# Nanobody design against HypA

The target is the hydrogenase maturation nickel metallochaperone HypA from Dethiobacter alkaliphilus.

Target sequence: MHELSLISEVIEQVSRDACERGIEKVNSVTLTIGSLSHVQPDSLQFCFDLAKQQTILHDAALEIIKKEGNQLEIVEYEGEQAHGEHSC

Starting nanobody, numbered sequentially along the chain: QVQLVESGGGLVQPGGSLRLSCAASGSISDIVLVGWYRQAPGEQRESVASMLGDIGTMYADSVKGRFTISRDNAKNTVALQMNSLKPEDTAVYYCHAIDLVDYEPVEYWGQGTQVTVSS

Structure prediction before any mutation:
């Protein structure tokens, strides 16, 4: 459940930023997780695969990088620009 | 372990309504996903509606605005309210749940309940 809440926030933040930039489809998301955190990478991946459905991240791959510290951060994401009129 | 038992299926006319219920027996400590699938004869089983933790709900495009999923944590049940039913909604409806047990996903399926929409 903790991992699901974290992933939900990631998807929301990426979706919001992508919408502002005119990105209609997200292809990848890169996160860092702290080496001191209790967050399980496999659980994050599983939650991401569930939560991304019916979002612009539905086809996105998640990459998780371990780093010093105890925080989860969105490093970057990559997506495709809108081809036509799209509403946020 | 956990067993899922569906109820509420039956025969209904087009435009009618049915309410499906899924009761869980056993202990479910961390439900990641709970929801409903359906399978019509000769078709693949498809997702109809689901609840992802406490975060939100997802619906197949074909049922949006007509079906509503809800959960009663006190009774350990999940319901599917089906309104404005159409012949294409005819299928066996299955309750489905995914739990994380020691960080491993475990799936549970009910045995299904028949819904028939016909004049």
């Amino acid at each position: 459940m903790h991992e699901l809440s974290l992933i939900s926030e990631v998807i929301e933040q990426v979706s919001r930023d992508a919408c502002e930039r005119g990105i209609e489809k997200v292809n990848s998301v890169t996160l860092t997780i702290g080496s001191l955190s209790h967050v399980q990478p496999d659980s994050l991946q599983f939650c991401f695969d569930l939560a991304k459905q019916q979002t612009i991240l539905h086809d996105a791959a998640l990459e998780i990088i371990k780093k010093e510290g105890n925080q989860l951060e969105i490093v970057e994401y990559e997506g495709e620009q809108a081809h036509g009129e799209h509403s946020c | 372990q956990v067993q899922l038992v569906e109820s509420g299926g039956g025969l209904v006319q087009p435009g009618g309504s049915l309410r499906l219920s899924c009761a869980a027996s056993g202990s479910i400590s961390d439900i990641v996903l709970v929801g409903w699938y359906r399978q019509a004869p000769g078709e693949q089983r498809e997702s109809v509606a689901s609840m992802l933790g406490d975060i939100g709900t997802m619906y197949a495009d074909s049922v949006k605005g007509r079906f509503t999923i809800s959960r009663d944590n006190a009774k350990n049940t999940v319901a599917l309210q089906m309104n404005s039913l159409k012949p294409e909604d005819t299928a066996v409806y299955y309750c489905h749940a995914i739990d994380l047990v020691d960080y491993e996903p475990v799936e549970y399926w009910g045995q299904g309940t028949q819904v028939t929409v016909s004049s």

All structures and binding outcomes here come from computed models of the complex, not from measurements.

## 1. Binder position 52

With methionine in place of Leu52, the binder appears in the predictions to underperform the working design, which is still the starting sequence. This CDR2 leucine sits against the target's helical Leu4, Leu50 and Ala51. The mutant cannot be placed reliably, so a longer, unbranched side chain may suit that hydrophobic patch less well. Leu52 stays.

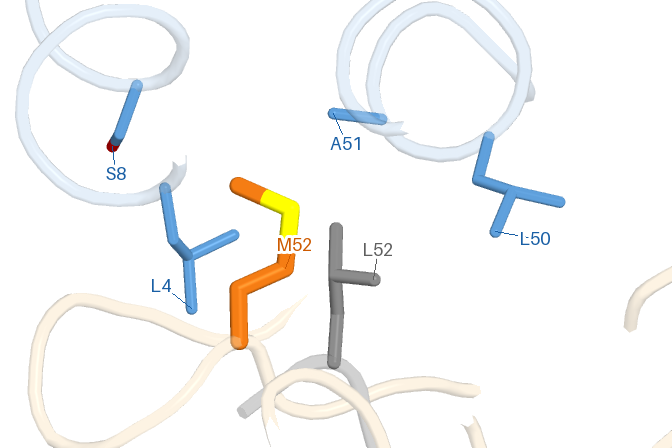
Methionine in place of binder Leu52 near target Leu4, Ser8, Leu50 and Ala51, with the old side chain gray, the new one orange and the target's residues blue. Here and below, any dashes link polar atoms that lie close in one sampled model; the description keeps to bonds found in a majority of the models.

## 2. Binder position 56

Arginine in place of Gly56 registers as a possible gain in predicted affinity. The CDR2 glycine has no lasting target contact, whereas arginine hydrogen-bonds to the backbone of target Ala51, and binder Val32 picks up target Leu4. A long hydrogen-bond donor reaching a main-chain carbonyl plausibly adds an anchor. This mutant becomes the working design.

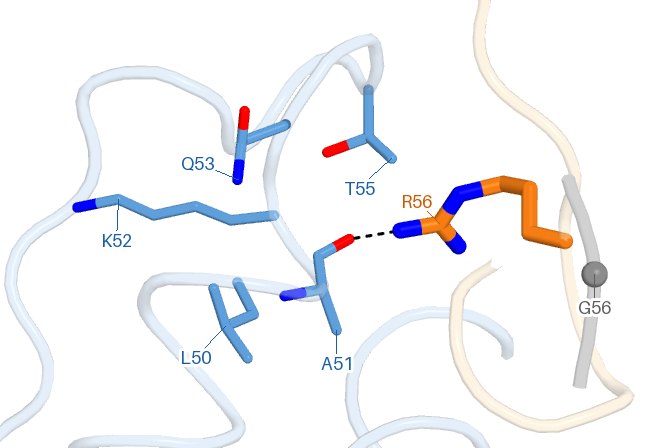
Arginine in place of binder Gly56, with target Leu50, Ala51, Lys52, Gln53 and Thr55.

## 3. Binder positions 33 and 98

Given glutamate in place of Leu33 and tryptophan in place of Ile98, the mutant is expected to fall short of the working design in binding. The original CDR1 and CDR3 residues cover target Leu50 and Phe46, respectively. The mutant docks differently, with Glu33 hydrogen-bonding to target His2 and Trp98 resting against it. Charge, bulk or both may disrupt the original hydrophobic fit. Neither mutation is kept.

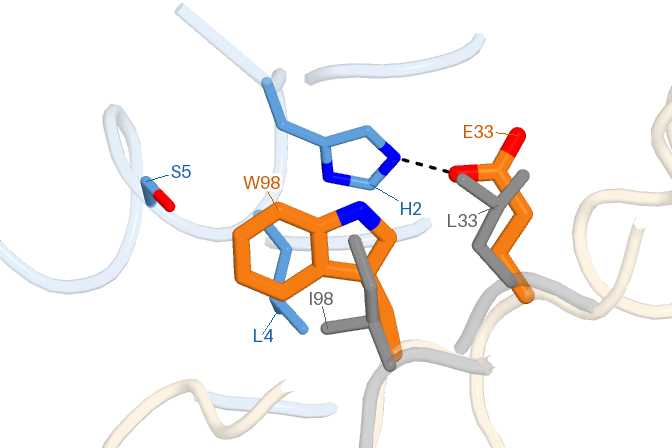
Glutamate and tryptophan in place of binder Leu33 and Ile98 near target His2, Leu4 and Ser5, with the old binder overlaid on the new pose.

## 4. Binder positions 30 and 55

Once phenylalanine in place of Asp30 and histidine in place of Ile55 are introduced, predicted binding becomes far weaker. Asp30 in CDR1 has no regular target partner, but Ile55 in CDR2 lies against target Leu4 and Ser8. No dependable binding mode emerges for the mutant. Losing the aliphatic isoleucine is a plausible cause, though the phenylalanine cannot be ruled out. Both are discarded.

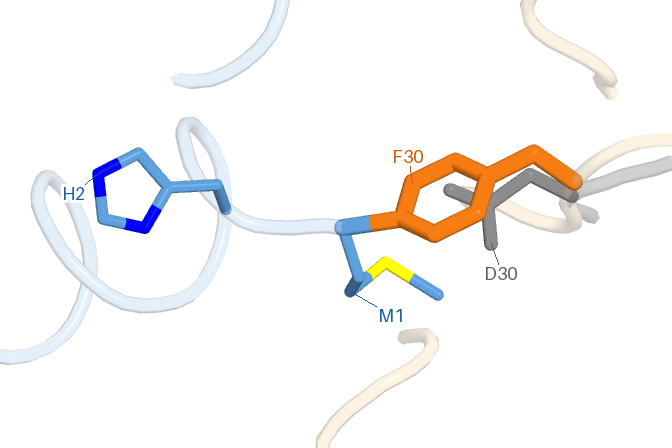
Phenylalanine in place of binder Asp30, with target Met1 and His2.

## 5. Binder position 33

Relative to the working design, isoleucine in place of Leu33 makes the nanobody a poorer predicted binder. Leucine contacts target Leu50; isoleucine holds no consistent contact, and neighboring Val32 loses target Leu4. The two isomers are similarly hydrophobic, so the shape and reach of leucine probably matter. Leu33 stays.

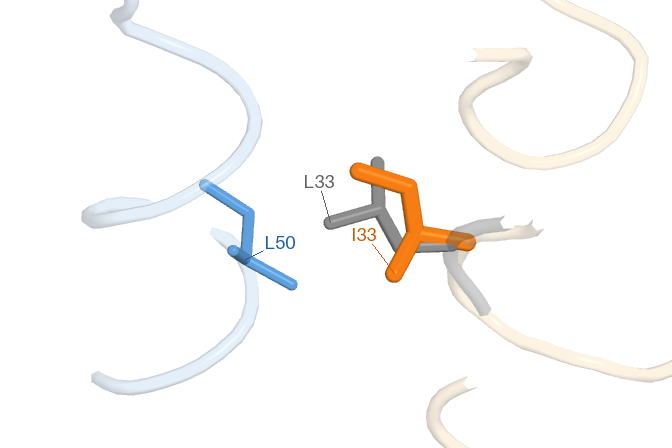
Isoleucine in place of binder Leu33, with target Leu50.

## 6. Binder positions 98 and 103

With leucine in place of both Ile98 and Tyr103 in CDR3, the binder appears to match the working design in modelled binding. Leu98 retains target Phe46 and adds Leu50, while Leu103 gives up the tyrosine's contact with target Gln40 and only grazes Asp42 and Ser43. Binder Val32 trades target Leu4 for Phe46, and binder Leu100 gains target Ser43. Gains and losses may cancel, and neither mutation is adopted.

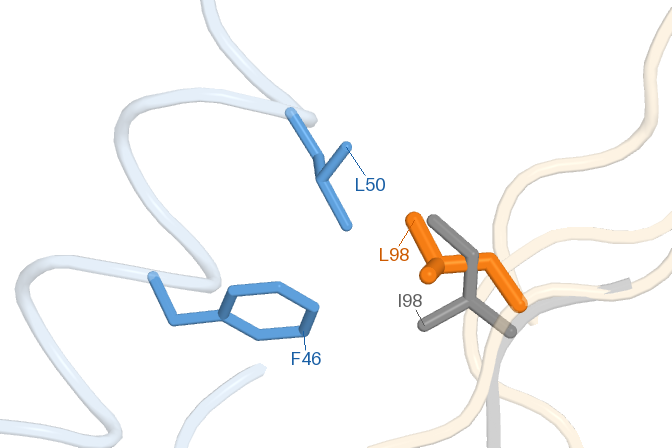
Leucine in place of binder Ile98, with target Phe46 and Leu50.

## 7. Binder position 100

Glutamine in place of Leu100 registers as possibly neutral for predicted affinity. The CDR3 leucine touches target Met1 and Phe46. Glutamine keeps Met1 and exchanges Phe46 for a hydrogen bond to Ser43, which may compensate. Elsewhere, binder Arg56 gains a hydrogen bond to the backbone of target Gln53, and binder Val32 loses target Leu4. The working design is unchanged.

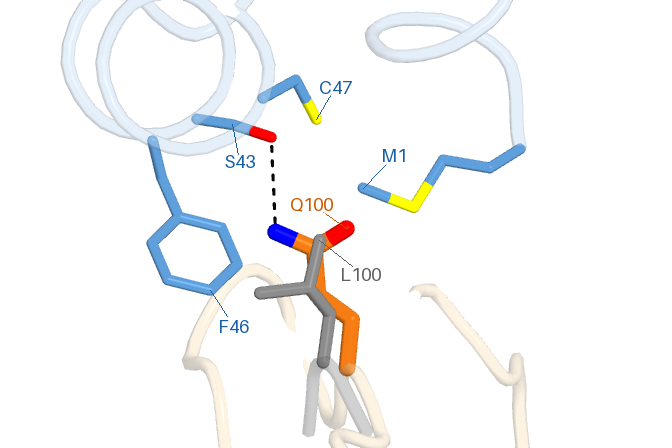
Glutamine in place of binder Leu100, with target Met1, Ser43, Phe46 and Cys47.

## 8. Binder positions 58 and 59

Given tyrosine in place of Met58 and asparagine in place of Tyr59, the mutant is expected to bind less well than the working design. In CDR2, Met58 lies along the target's loop residues Gln53 and Gln54, and Tyr59 makes a backbone hydrogen bond to Gln54. The mutant's placement is uncertain. A rigid ring at 58 might crowd the loop, but the two effects cannot be separated. Both mutations are dropped.

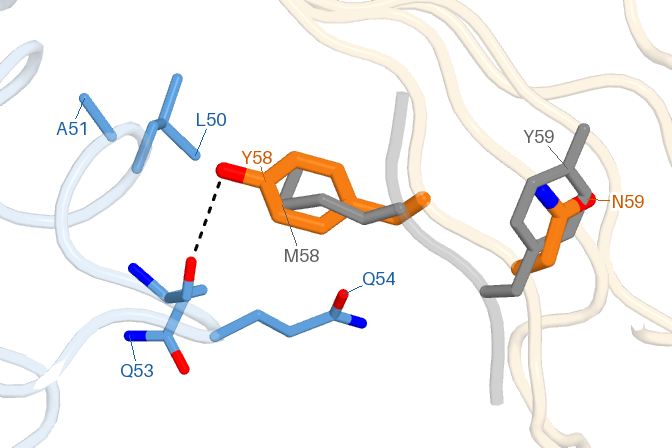
Tyrosine and asparagine in place of binder Met58 and Tyr59, with target Leu50, Ala51, Gln53 and Gln54.

## 9. Binder position 52

Once valine is introduced in place of Leu52, predicted binding is neither tighter nor weaker. Valine touches the same target residues, Leu4, Leu50 and Ala51, suggesting that a smaller branched hydrophobe suffices. Binder Tyr103 gains target Glu3, while binder Ile55 loses target Leu4. The working design keeps leucine.

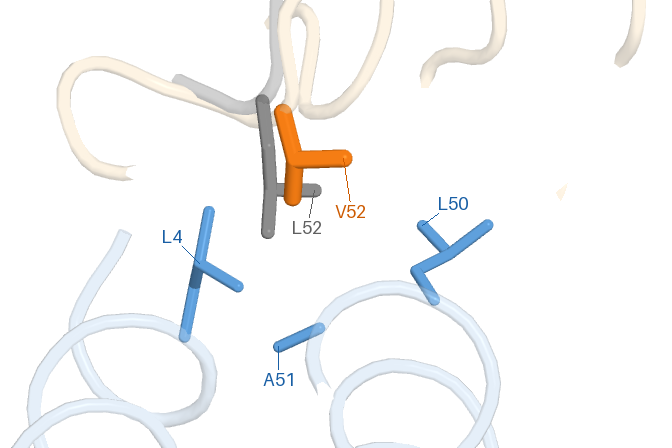
Valine in place of binder Leu52, with target Leu4, Leu50 and Ala51.

## 10. Binder positions 52 and 103

Relative to the working design, glutamate in place of Leu52 and serine in place of Tyr103 give a poorer predicted binder. The docking changes: position 52 leaves target Leu4, Leu50 and Ala51 for Phe46, and position 103 leaves target Gln40 and merely brushes Gln54. Burying a carboxylate in the hydrophobic patch would be costly, although the serine may also contribute. Neither is kept.

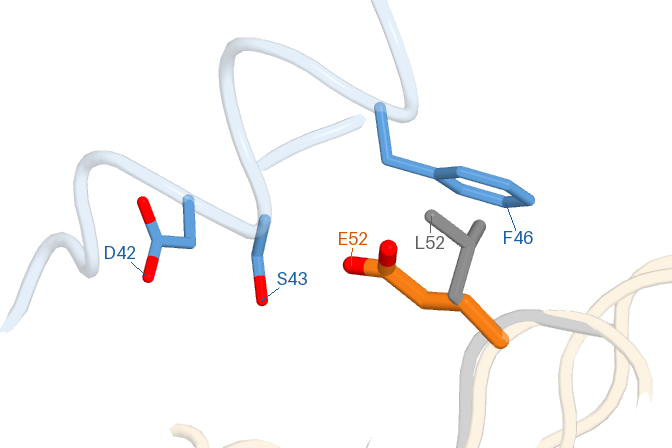
Glutamate in place of binder Leu52 near target Asp42, Ser43 and Phe46, with the old binder overlaid on the new pose.

## 11. Binder position 104

With proline in place of Glu104, the binder appears in the models to outbind the working design by a wide margin. Neither residue has a lasting target contact, though neighboring Tyr103 shifts from target Gln40 to Asp42. Contacts alone do not explain the gain. Proline may stiffen CDR3 beside Pro105, or losing a negative charge may help near an acidic target surface. This mutant becomes the working design.

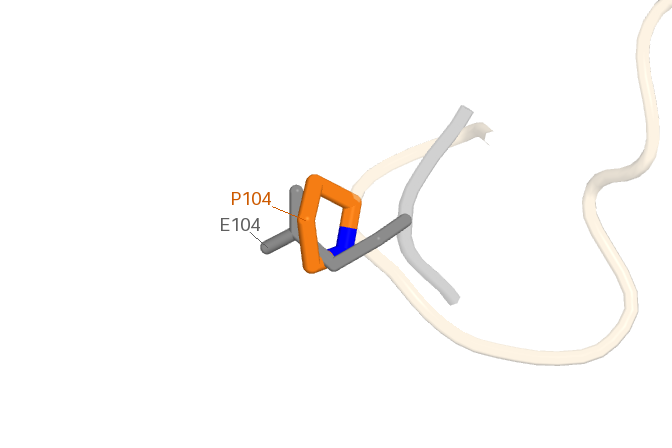
Proline in place of binder Glu104, with no target residue close enough to be drawn.

## 12. Binder positions 31 and 57

Phenylalanine in place of Ile31 and asparagine in place of Thr57 together register as a possible gain in predicted affinity. Ile31 in CDR1 only skims target Met1, and Phe31 has no persistent contact. Position 57 in CDR2 has none before or after. The contacts offer no explanation, and neither mutation can be credited alone. Both enter the working design.

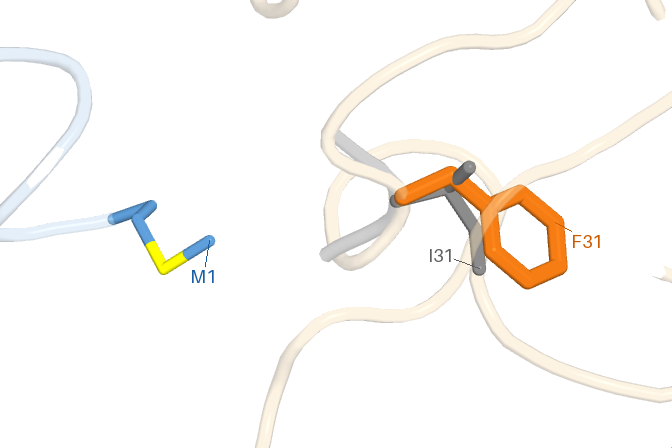
Phenylalanine in place of binder Ile31, with target Met1.

## 13. Binder positions 53 and 100

Given alanine in place of Gly53 and proline in place of Leu100, the mutant is expected to trail the working design in binding. Position 53 in CDR2 just grazes target Leu4 either way. Leu100 now rests on target Ser43 and Phe46, whereas proline touches only Met1. Losing hold of that helix is a likely cause, though alanine could also strain its loop. Both are discarded.

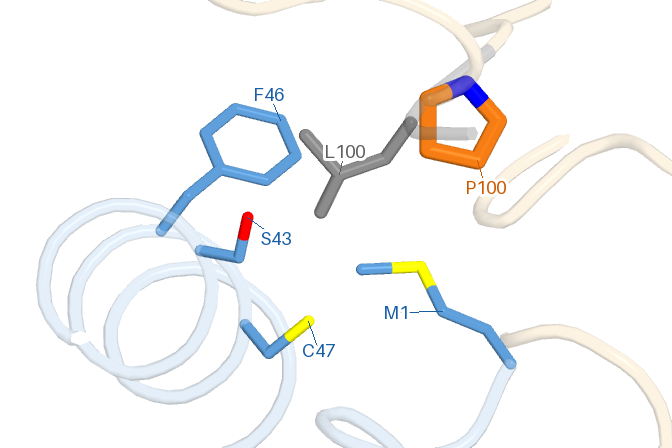
Proline in place of binder Leu100, with target Met1, Ser43, Phe46 and Cys47.

## 14. Binder position 100

Once serine is introduced in place of Leu100, the nanobody becomes a weaker predicted binder. Like proline, serine contacts target Met1 instead of Ser43 and Phe46. It is probably too short to span the gap that the polar but longer glutamine bridges to Ser43. Leu100 stays.

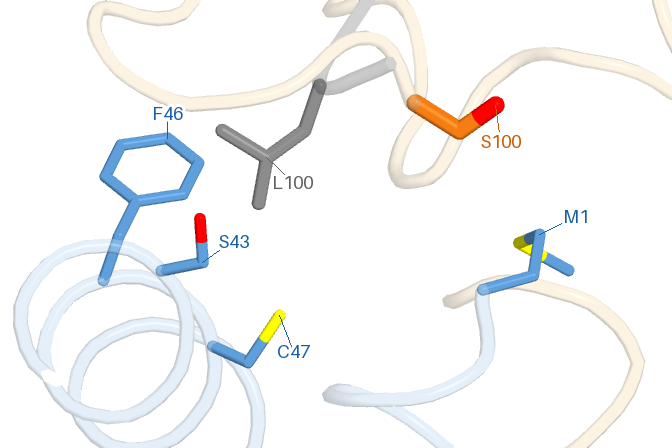
Serine in place of binder Leu100, with target Met1, Ser43, Phe46 and Cys47.

## 15. Binder position 100

Relative to the working design, isoleucine in place of Leu100 lowers predicted affinity. It retains target Phe46 but loses Ser43, so hydrophobicity alone seems insufficient. Leucine and glutamine both can reach Ser43, and neither branches next to the backbone as isoleucine does. The mutation is dropped.

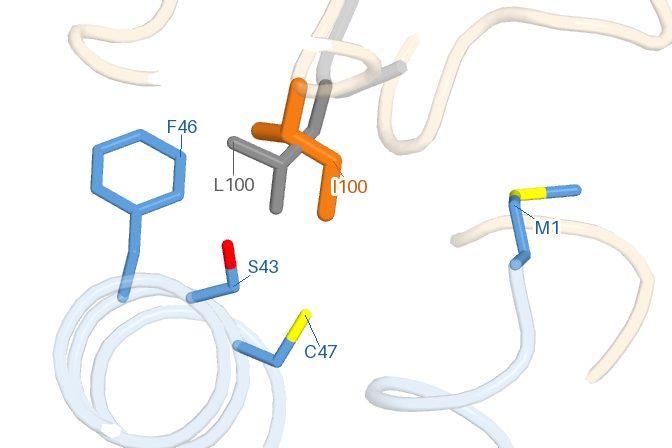
Isoleucine in place of binder Leu100, with target Met1, Ser43, Phe46 and Cys47.

## 16. Binder position 59

With leucine in place of Tyr59, the binder appears to equal the working design in modelled binding. The backbone hydrogen bond to target Gln54 persists, which suggests that it does not depend on the aromatic ring. The working design retains tyrosine.

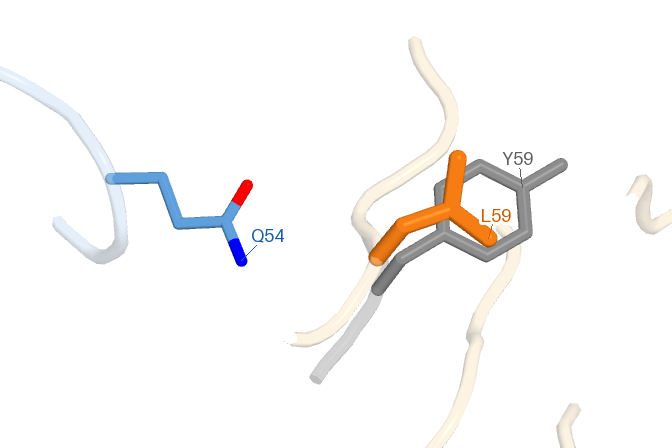
Leucine in place of binder Tyr59, with target Gln54.

## 17. Binder positions 56 and 58

Glutamine in place of Arg56 and leucine in place of Met58 register as a possible loss of predicted affinity. Arginine hydrogen-bonds to the backbone of target Ala51 and Gln53, while the shorter, neutral glutamine only brushes Ala51. Leu58 preserves methionine's contact with target Gln54. The lost hydrogen bonds are the likelier cause, though neither mutation is tested alone. Neither is kept.

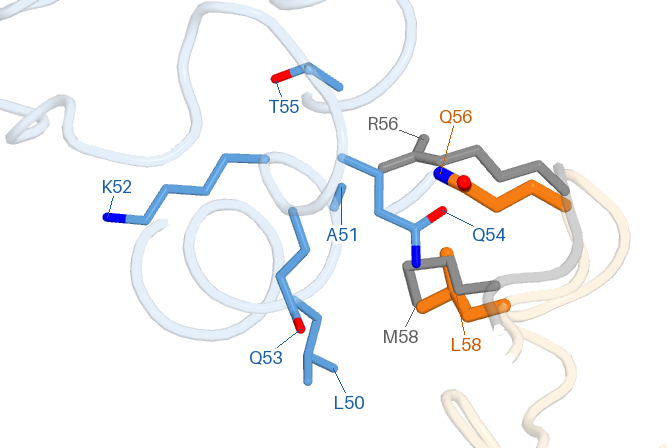
Glutamine and leucine in place of binder Arg56 and Met58, with target Leu50 through Thr55.

## 18. Binder position 52

Given serine in place of Leu52, the mutant is expected to fall far short of the working design in binding. Leucine covers target Leu4, Leu50 and Ala51, but with serine the models settle on no trustworthy arrangement. A small polar side chain probably leaves that hydrophobic patch unfilled. Leu52 stays.

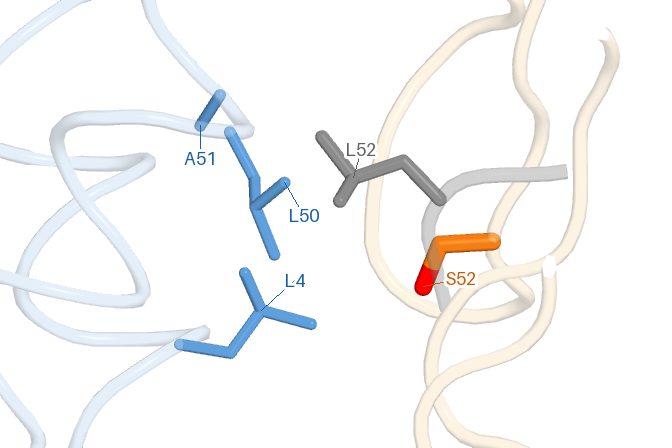
Serine in place of binder Leu52, with target Leu4, Leu50 and Ala51.

## The resulting design

The best design overall is mutant 12, which carries Phe31, Arg56, Asn57 and Pro104. It is predicted to bind far better than the starting nanobody, with a confidently modelled interface.

Final sequence: QVQLVESGGGLVQPGGSLRLSCAASGSISDFVLVGWYRQAPGEQRESVASMLGDIRNMYADSVKGRFTISRDNAKNTVALQMNSLKPEDTAVYYCHAIDLVDYPPVEYWGQGTQVTVSS

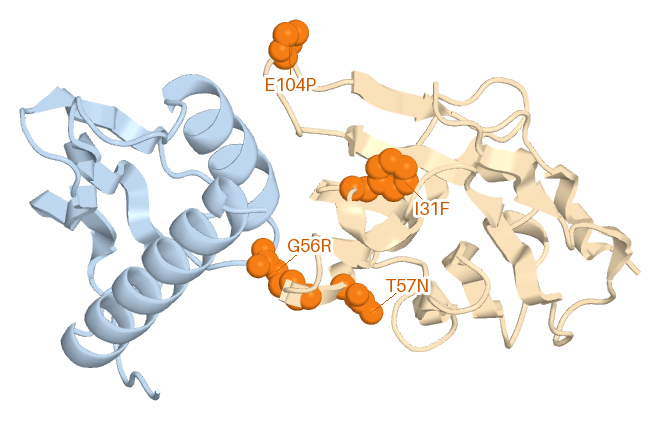
The whole final complex, with the target pale blue, the binder pale orange and side chains that differ from the start as orange spheres.

## What HypA wants from a binder

The predictions favor hydrophobic cover of the target's helical Leu4, Phe46, Leu50 and Ala51. Binder Val32, Leu33, Leu52 and Ile55 cover the region around Leu4 and Leu50, while Ile98, Leu100 and Pro105 meet Phe46. Shape appears to matter: position 52 does best with leucine or valine, and position 33 prefers leucine to isoleucine. Position 100 favors a side chain that can reach target Ser43, either leucine or, in an earlier working design, glutamine.

At the edge of this surface, the models favor arginine at binder position 56 for hydrogen bonds to the backbone of target Ala51 and Gln53. Binder position 59 holds target Gln54 through a backbone hydrogen bond and accepts tyrosine or leucine. Binder Pro104 and the Phe31 and Asn57 pair improve predicted binding without steady target contacts of their own.

The predictions disfavor serine or methionine at binder position 52, isoleucine at 33, and serine or isoleucine at 100. Glutamate at 33 or 52, histidine at 55, glutamine at 56, tyrosine at 58, tryptophan at 98 and proline at 100 also warrant caution, although each appears only alongside a second mutation.